Biochemist: A glutamate on a helix of our target, a CBS domain-containing protein, meets two heavy-chain loops of an antibody Fv.

The target is MRSIKVRDCMTPQVITIPPTMEVVEAIRILLENDITAVPVVDENGGLVGILSETDCLQGTLMGGYFSQEGSIVGESMTRDVLTVSPYDDIITAYEHFMKAHAFRVPVIEDSALVGMLSPKDVMSAVLEFYETPTTHKAV

The starting Fv is VH: EVTLKESGPALVKPTQTLTLTCTFSGFSGSVSVVPAGWIRQPPGKALEWLANIQVGDEKYYNPSLKNRLTISKDTSKNQVVLTMTNMDPVDTATYYCARLKNGYILVWGQGTMVTVSS VL: DIQMTQSPSSLSASVGDRVTITCLASEDIFNALAWYQQKPGKAPKLLIYARRKLQSGVPSRFSGSGSGTDYTLTISSLQPEDFATYYCQQYYSTSSTFGGGTKVEIK

The two are predicted to dock like this:
Amino acid sequence: MRSIKVRDCMTPQVITIPPTMEVVEAIRILLENDITAVPVVDENGGLVGILSETDCLQGTLMGGYFSQEGSIVGESMTRDVLTVSPYDDIITAYEHFMKAHAFRVPVIEDSALVGMLSPKDVMSAVLEFYETPTTHKAV
Amino acid sequence: EVTLKESGPALVKPTQTLTLTCTFSGFSGSVSVVPAGWIRQPPGKALEWLANIQVGDEKYYNPSLKNRLTISKDTSKNQVVLTMTNMDPVDTATYYCARLKNGYILVWGQGTMVTVSS
Amino acid sequence: DIQMTQSPSSLSASVGDRVTITCLASEDIFNALAWYQQKPGKAPKLLIYARRKLQSGVPSRFSGSGSGTDYTLTISSLQPEDFATYYCQQYYSTSSTFGGGTKVEIK
Repeated sequence: MRSIKVRDCMTPQVITIPPTMEVVEAIRILLENDITAVPVVDENGGLVGILSETDCLQGTLMGGYFSQEGSIVGESMTRDVLTVSPYDDIITAYEHFMKAHAFRVPVIEDSALVGMLSPKDVMSAVLEFYETPTTHKAV
Repeated sequence: EVTLKESGPALVKPTQTLTLTCTFSGFSGSVSVVPAGWIRQPPGKALEWLANIQVGDEKYYNPSLKNRLTISKDTSKNQVVLTMTNMDPVDTATYYCARLKNGYILVWGQGTMVTVSS
Repeated sequence: DIQMTQSPSSLSASVGDRVTITCLASEDIFNALAWYQQKPGKAPKLLIYARRKLQSGVPSRFSGSGSGTDYTLTISSLQPEDFATYYCQQYYSTSSTFGGGTKVEIK
């Protein structure tokens, strides 16, 4: 019985946005696609940040509200991005969420963005583990 | 609730260029904020993916057709456009547009039949 | 390109039967698999995504399973409205592919 890996439960084909996008447009993307964070990539596809719901609120409520100018993604995004490997087990992913207070993390393989892992993805995998008796009984 | 409607010619001659448009309608159906795509189905045959356009305007094409396909969006008209050059009778099919989520098709258009014959 | 081999190409079944349809991917697709139902003259409809997650409004008699390269759609008790053609789709790669389809007919 193999352990559950990040690649078994991650969301592939990730929506990404450029750092030059206005934060209000990024909010529309988060809401329309029912996601809580989005990776920010440069023109070469390199991961340069992540924009969360919290980052969006800070960018609009603090920046736009007081300054009357819109904020762009690059100004509001988190630059120190916690990532995981598709080969990590979900326990490793959980420890990353706990230690970094991250609620959605990019999955990187060989410097390429290959997916996203959310708490919902991990919870779905945990539920399947406990509802599959042979898997549940494996040590 | 998003609805999709394809429009374009029902008949195209060999070698001509096909242009199909897909109009998104409904409360949250803006082409600028959701990924979209095109799929076709020859009569009595399987589904074949053609092209996707992502939120960030990144485009992906079926490799066997990529030199013939162009996908774009017109946000002012809330439309996704597919252009396919050098049409041939084997390209006769129903063409579907799609609203995508994470790579799978969440919403299909009703489809438009395109016949290629002289 | 990731090839999807769907089997059987057709099957005959009676109302109440348990029906199983399989898709085999040429390489690991990491559960990025969707299932669609298509009735004659209609557009396909999403049934299942992420290998096993049921789309809203789809009856619970539909279920998905599998991992790696081998995936299965099961209809636990076939109903008259379930006679249709079913397609799998891998969406792991940006070059998405469909299985060849399985036509489910009345015996």

What holds them together?

Structural biologist: All structures and binding effects here are computed, not measured. Numbering is sequential along each chain; binder residues carry VH or VL, and unprefixed ones are the target's. Your glutamate, E32, hydrogen-bonds to VH S28 and, through its backbone, VH R99. VH V33 rests against R28, I29 and E32, while VL R51 and VL R52 form salt bridges with E128.

Biochemist: What do VH G56->A and VL T94->N do?

Structural biologist: They come out ahead in the prediction and make the new incumbent. Before and after, the positions only graze T16 and Q13, respectively, so the contacts don't explain the gain.

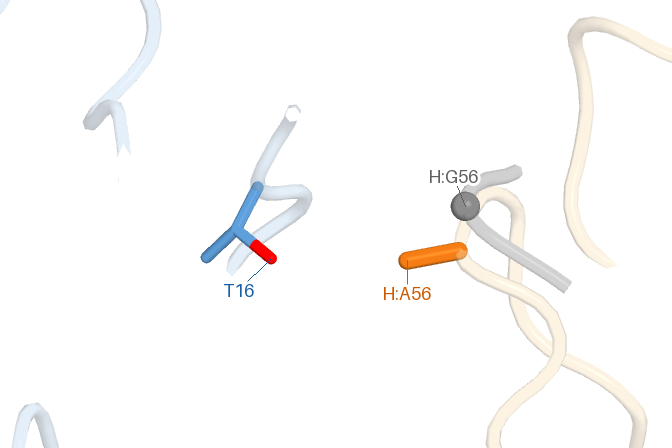
VH G56->A beside T16, with the old side chain gray, the new orange and the target blue. Here and below, any dashes link polar atoms that lie close in one sampled model; the discussion ignores those that don't recur across predictions.

Biochemist: And VL F30->D?

Structural biologist: It is predicted to weaken binding greatly. The ring lies against R7, whereas the aspartate variant has no reliable placement. Repulsion from nearby D8 may contribute.

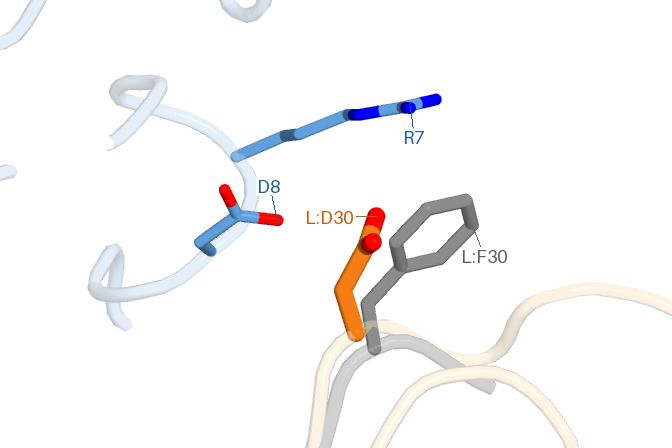
VL F30->D with R7 and D8.

Biochemist: What about VH V34->H?

Structural biologist: That swap is inferior by the score. Valine skims E32 and N33; histidine presses against E32 and hydrogen-bonds to it. The added contacts leave the decline unexplained.

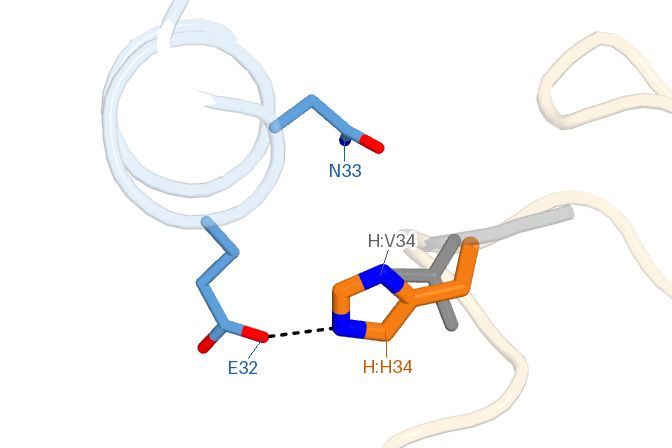
VH V34->H with E32 and N33.

Biochemist: Suppose we combine VH V33->I, VL F30->L and VL Y92->H?

Structural biologist: You get a poorer predicted binder. Isoleucine keeps valine's contacts, leucine reaches M10 and V114 besides R7, and histidine stays peripheral. VH R99 gains a salt bridge to E32, but VL N31 loses its bond to D8's backbone, possibly the costlier change.

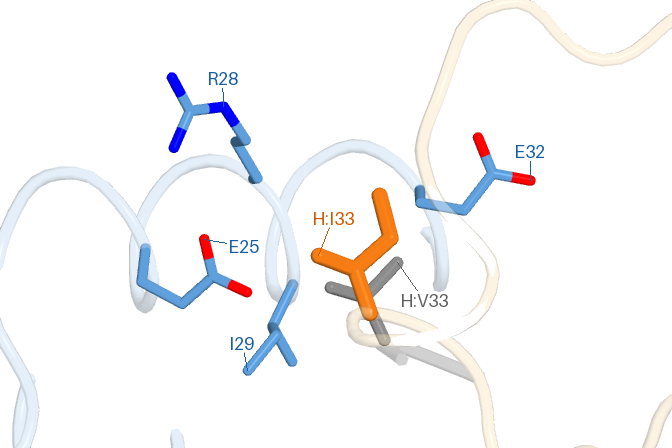
VH V33->I among E25, R28, I29 and E32.

Biochemist: How do VH N102->S, VL Y91->L and VL Y92->F fare?

Structural biologist: About level by the score, so the incumbent stays. Serine trades T11 packing for a bond to Q13's backbone, leucine loses a backbone bond to Q13, and phenylalanine meets V114. Salt bridges also join VH R99 to E32 and VL D28 to R7. Gains and losses may cancel.

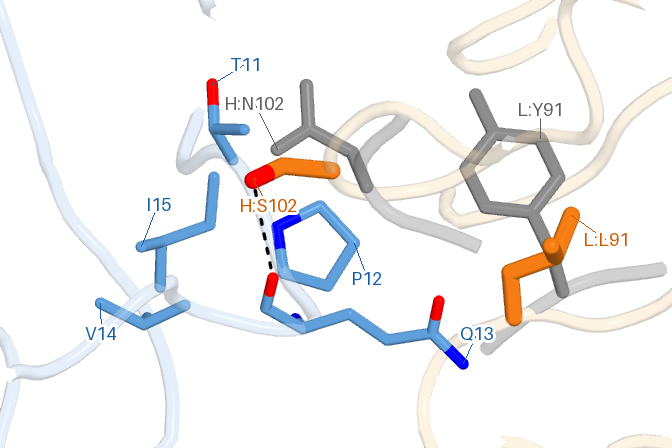
VH N102->S and VL Y91->L along T11 to I15.

Biochemist: What happens with VL S93->A alone?

Structural biologist: It is predicted to stabilize the complex greatly, and it is carried forward. Serine's backbone bond to Q13 disappears, and alanine makes no lasting contact. But the Fv repositions: VH N102 leaves T11, lies against Q13 and hydrogen-bonds to the backbones of P12 and V14. That fit to the target's loop probably outweighs the packing lost at I15 and R7.

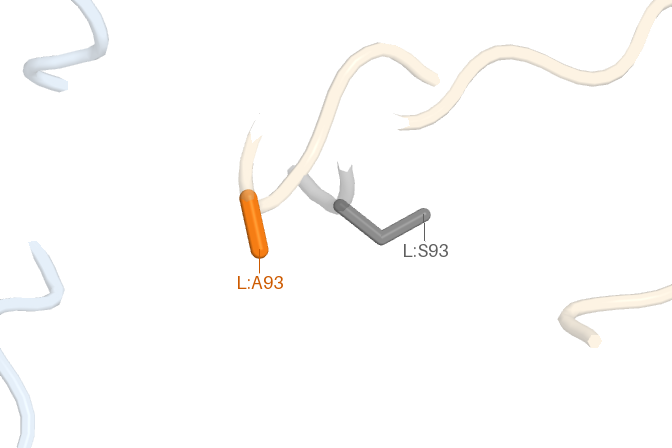
VL S93->A, with the old binder overlaid on the new pose.

Biochemist: And VH F27->Y, VL F30->R and VL K53->N?

Structural biologist: That round falls far behind in the prediction. Tyrosine loses E32, and asparagine gives up lysine's bond to T11 and salt bridge to D121. Arginine replaces packing against M10, E109 and V114 with a positive charge beside R7, plausibly repulsive despite a bond to its backbone. The Fv moves, breaking VH N102's bonds to P12 and V14.

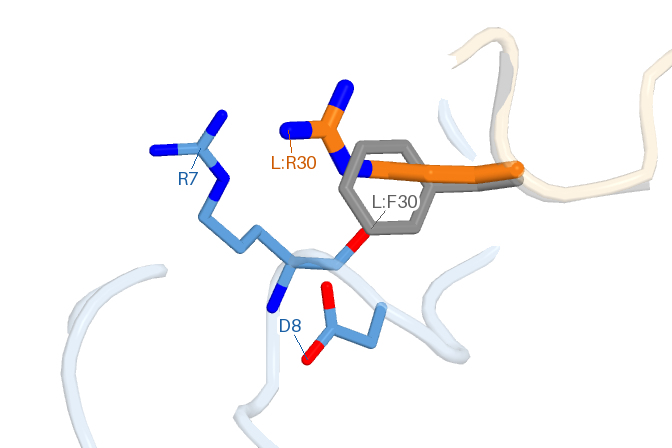
VL F30->R near R7 and D8, with the old binder overlaid on the new pose.

Biochemist: What of VH Q54->R, VH A56->Y and VL A32->W?

Structural biologist: They are predicted to destabilize the complex severely. The original residues brush V14 and sit against P18 and P12, respectively; the variant cannot be placed with confidence. All the replacements are larger, so crowding is plausible.

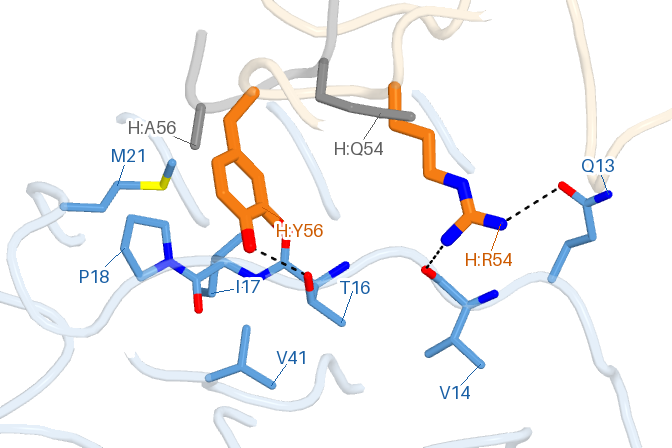
VH A56->Y and VH Q54->R near Q13, V14, T16 and P18.

Biochemist: Take VH V33->Y with VL Y92->T.

Structural biologist: Predicted binding is essentially unchanged, and neither is kept. Tyrosine retains valine's helix contacts and adds E25, while threonine loses V114. VH F27 also lets go of E32, and VL K53 of D121, perhaps offsetting the extra packing.

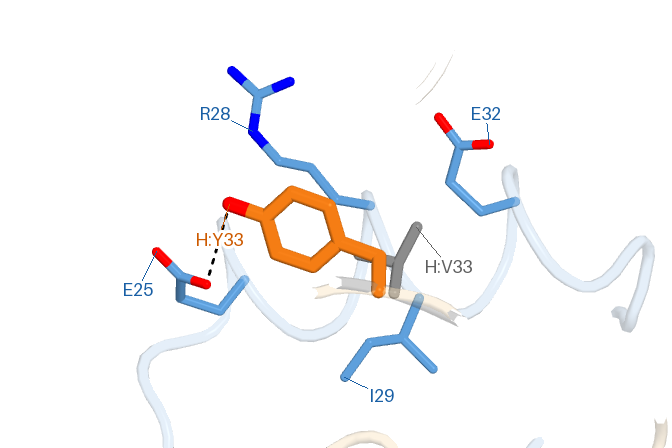
VH V33->Y against E25, R28, I29 and E32.

Biochemist: How about VL D28->E and VL R52->Y?

Structural biologist: The pair is far inferior by the score. Their salt bridges, to R7 and E128 respectively, both vanish: glutamate finds no steady partner, and tyrosine merely grazes S124. The Fv shifts too. Charge pairing here probably depends on reach as well as sign, though neither swap is isolated.

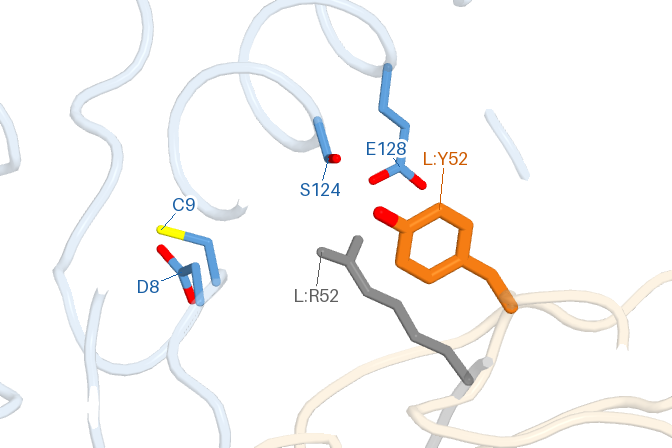
VL R52->Y with D8, C9, S124 and E128.

Biochemist: What does VL F30->G do?

Structural biologist: It comes out behind in the prediction. Packing against M10, E109 and V114 gives way to glancing contact with R7 and D8. As the Fv moves, VH V55 regains I15 and VH N102 returns to T11 but loses its hold on P12 and Q13, apparently a poor trade in this setting.

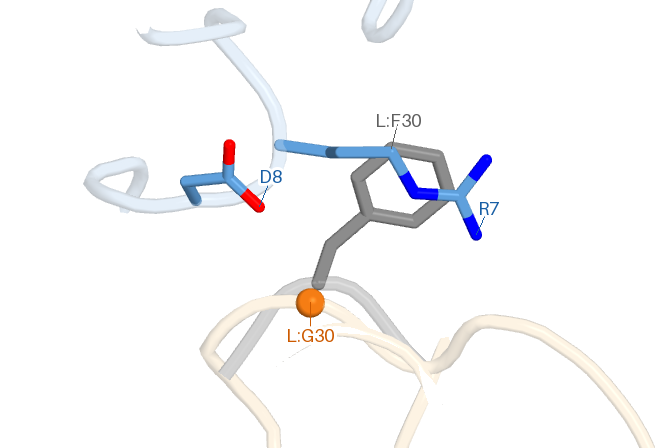
VL F30->G near R7 and D8, with the old binder overlaid on the new pose.

Biochemist: And VL F30->G together with VH K101->S and VL A32->G?

Structural biologist: This is a better predicted binder and becomes the incumbent. The ring's packing goes again, serine drops lysine's faint contact with N33, and VL G32 only skims P12, where alanine sits snugly. The Fv resettles with VH V55 on I15 and VH N102 on T11, bonded to Q13's backbone. Since VL F30->G alone is unfavorable, one or both companions must matter, perhaps by giving the loops freedom to adjust.

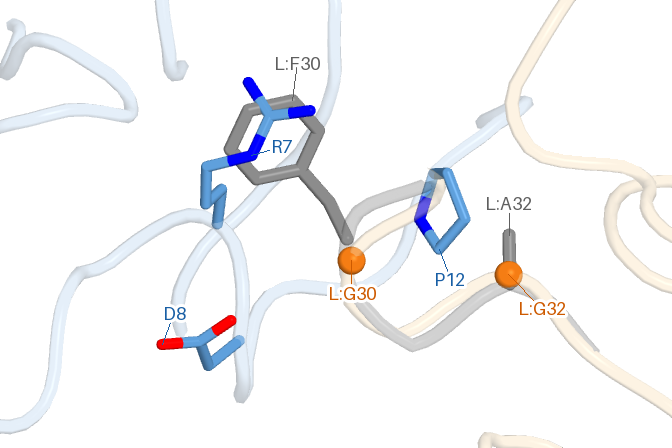
VL F30->G and VL A32->G near R7, D8 and P12, with the old binder overlaid on the new pose.

Biochemist: What follows from VH F27->L, VH N102->P and VL G32->S?

Structural biologist: They are predicted to weaken binding sharply. Leucine settles against E32, serine against P12, and proline along Q13 to I15. But proline cannot reproduce asparagine's hydrogen bond to Q13's backbone, and VL Y92 loses its M10 packing and Q13 bond. The new contacts seemingly cannot compensate.

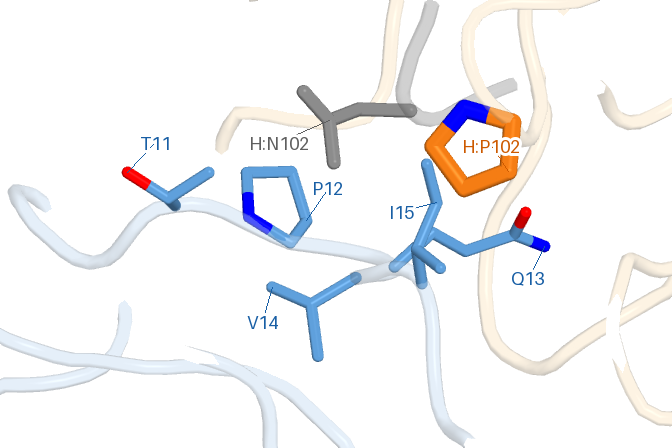
VH N102->P along T11 to I15.

Biochemist: And VH Q54->G?

Structural biologist: It is inferior by the score. Glutamine only brushes Q13, and glycine holds nothing. The cost may be indirect: VL Y92 and VL N94 lose their bonds to Q13, although the backbones of VL Y91 and VL S95 form others.

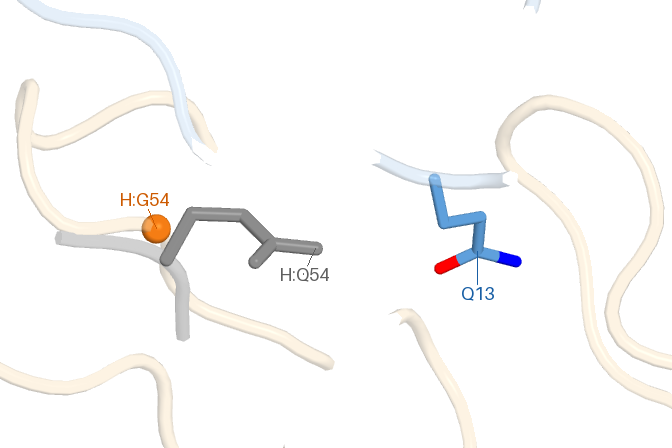
VH Q54->G beside Q13.

Biochemist: What about VH E58->Q?

Structural biologist: It roughly ties in the prediction, so the incumbent stands. Glutamate has no regular partner, whereas glutamine hydrogen-bonds to T16, and VL R52 gains a salt bridge to E131. Neither brings an evident benefit.

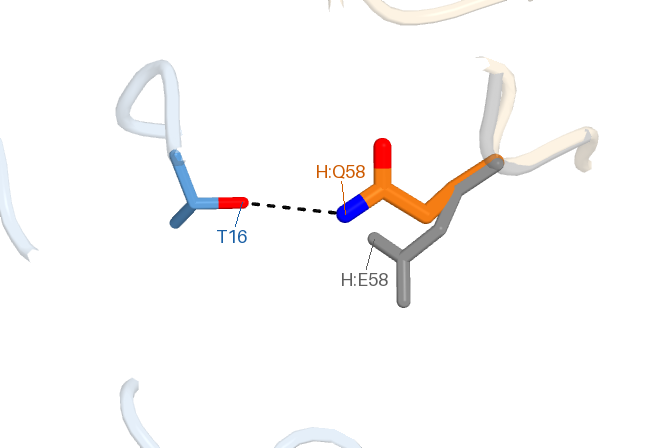
VH E58->Q beside T16.

Biochemist: How do VH G29->D and VL Y91->N fare?

Structural biologist: They make a much poorer predicted binder. Where glycine grazes E32, aspartate brings a like charge, probably repulsive. Asparagine exchanges the ring's packing against P12 for contact and a backbone bond with Q13, while VH N102, VL Y92 and VL N94 lose their bonds there. Either swap could be responsible.

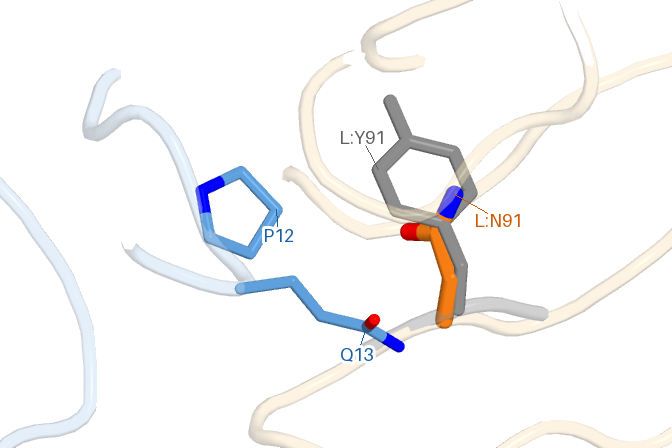
VL Y91->N with P12 and Q13.

Biochemist: Which design is best overall?

Structural biologist: The incumbent, which is far superior to the start by the score and has a confidently modelled interface. It carries VH G56->A, VH K101->S, VL F30->G, VL A32->G, VL S93->A and VL T94->N.

Its sequence is VH: EVTLKESGPALVKPTQTLTLTCTFSGFSGSVSVVPAGWIRQPPGKALEWLANIQVADEKYYNPSLKNRLTISKDTSKNQVVLTMTNMDPVDTATYYCARLSNGYILVWGQGTMVTVSS VL: DIQMTQSPSSLSASVGDRVTITCLASEDIGNGLAWYQQKPGKAPKLLIYARRKLQSGVPSRFSGSGSGTDYTLTISSLQPEDFATYYCQQYYANSSTFGGGTKVEIK

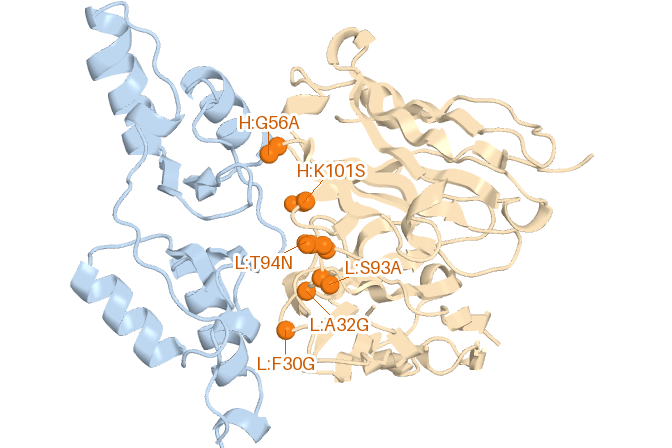
The final complex, target pale blue and binder pale orange, with side chains changed from the start as orange spheres.

Biochemist: So what does this target want from a binder?

Structural biologist: The predictions favor hydrophobic side chains against I15, I29 and E32, supplied by VH V33, VH V34 and VH V55, with VH R99 bonding to E32's backbone. They also favor complementary charges: VL R51 and VL R52 facing E128, and VL D28 facing R7.

Along R7 to Q13, they favor hydrogen-bond partners. VL N31 and VH N102 offer amides to the target's backbone, while VL N94 and the backbones of VL Y92 and VL A93 engage Q13. The rings of VL Y91 and VL Y92 cover P12 and M10. Small residues nearby appear to help the loops settle, though VL G30 succeeds only in combination.

The predictions argue against either charge at VL position 30, histidine at VH 34 and glycine at VH 54. Less certainly, because the swaps come in groups, they discourage an acid beside E32, proline at VH 102, and bulk at VH 54, VH 56 and VL 32 together. An added contact often brings no predicted gain, so judge each swap by its effect on the whole interface.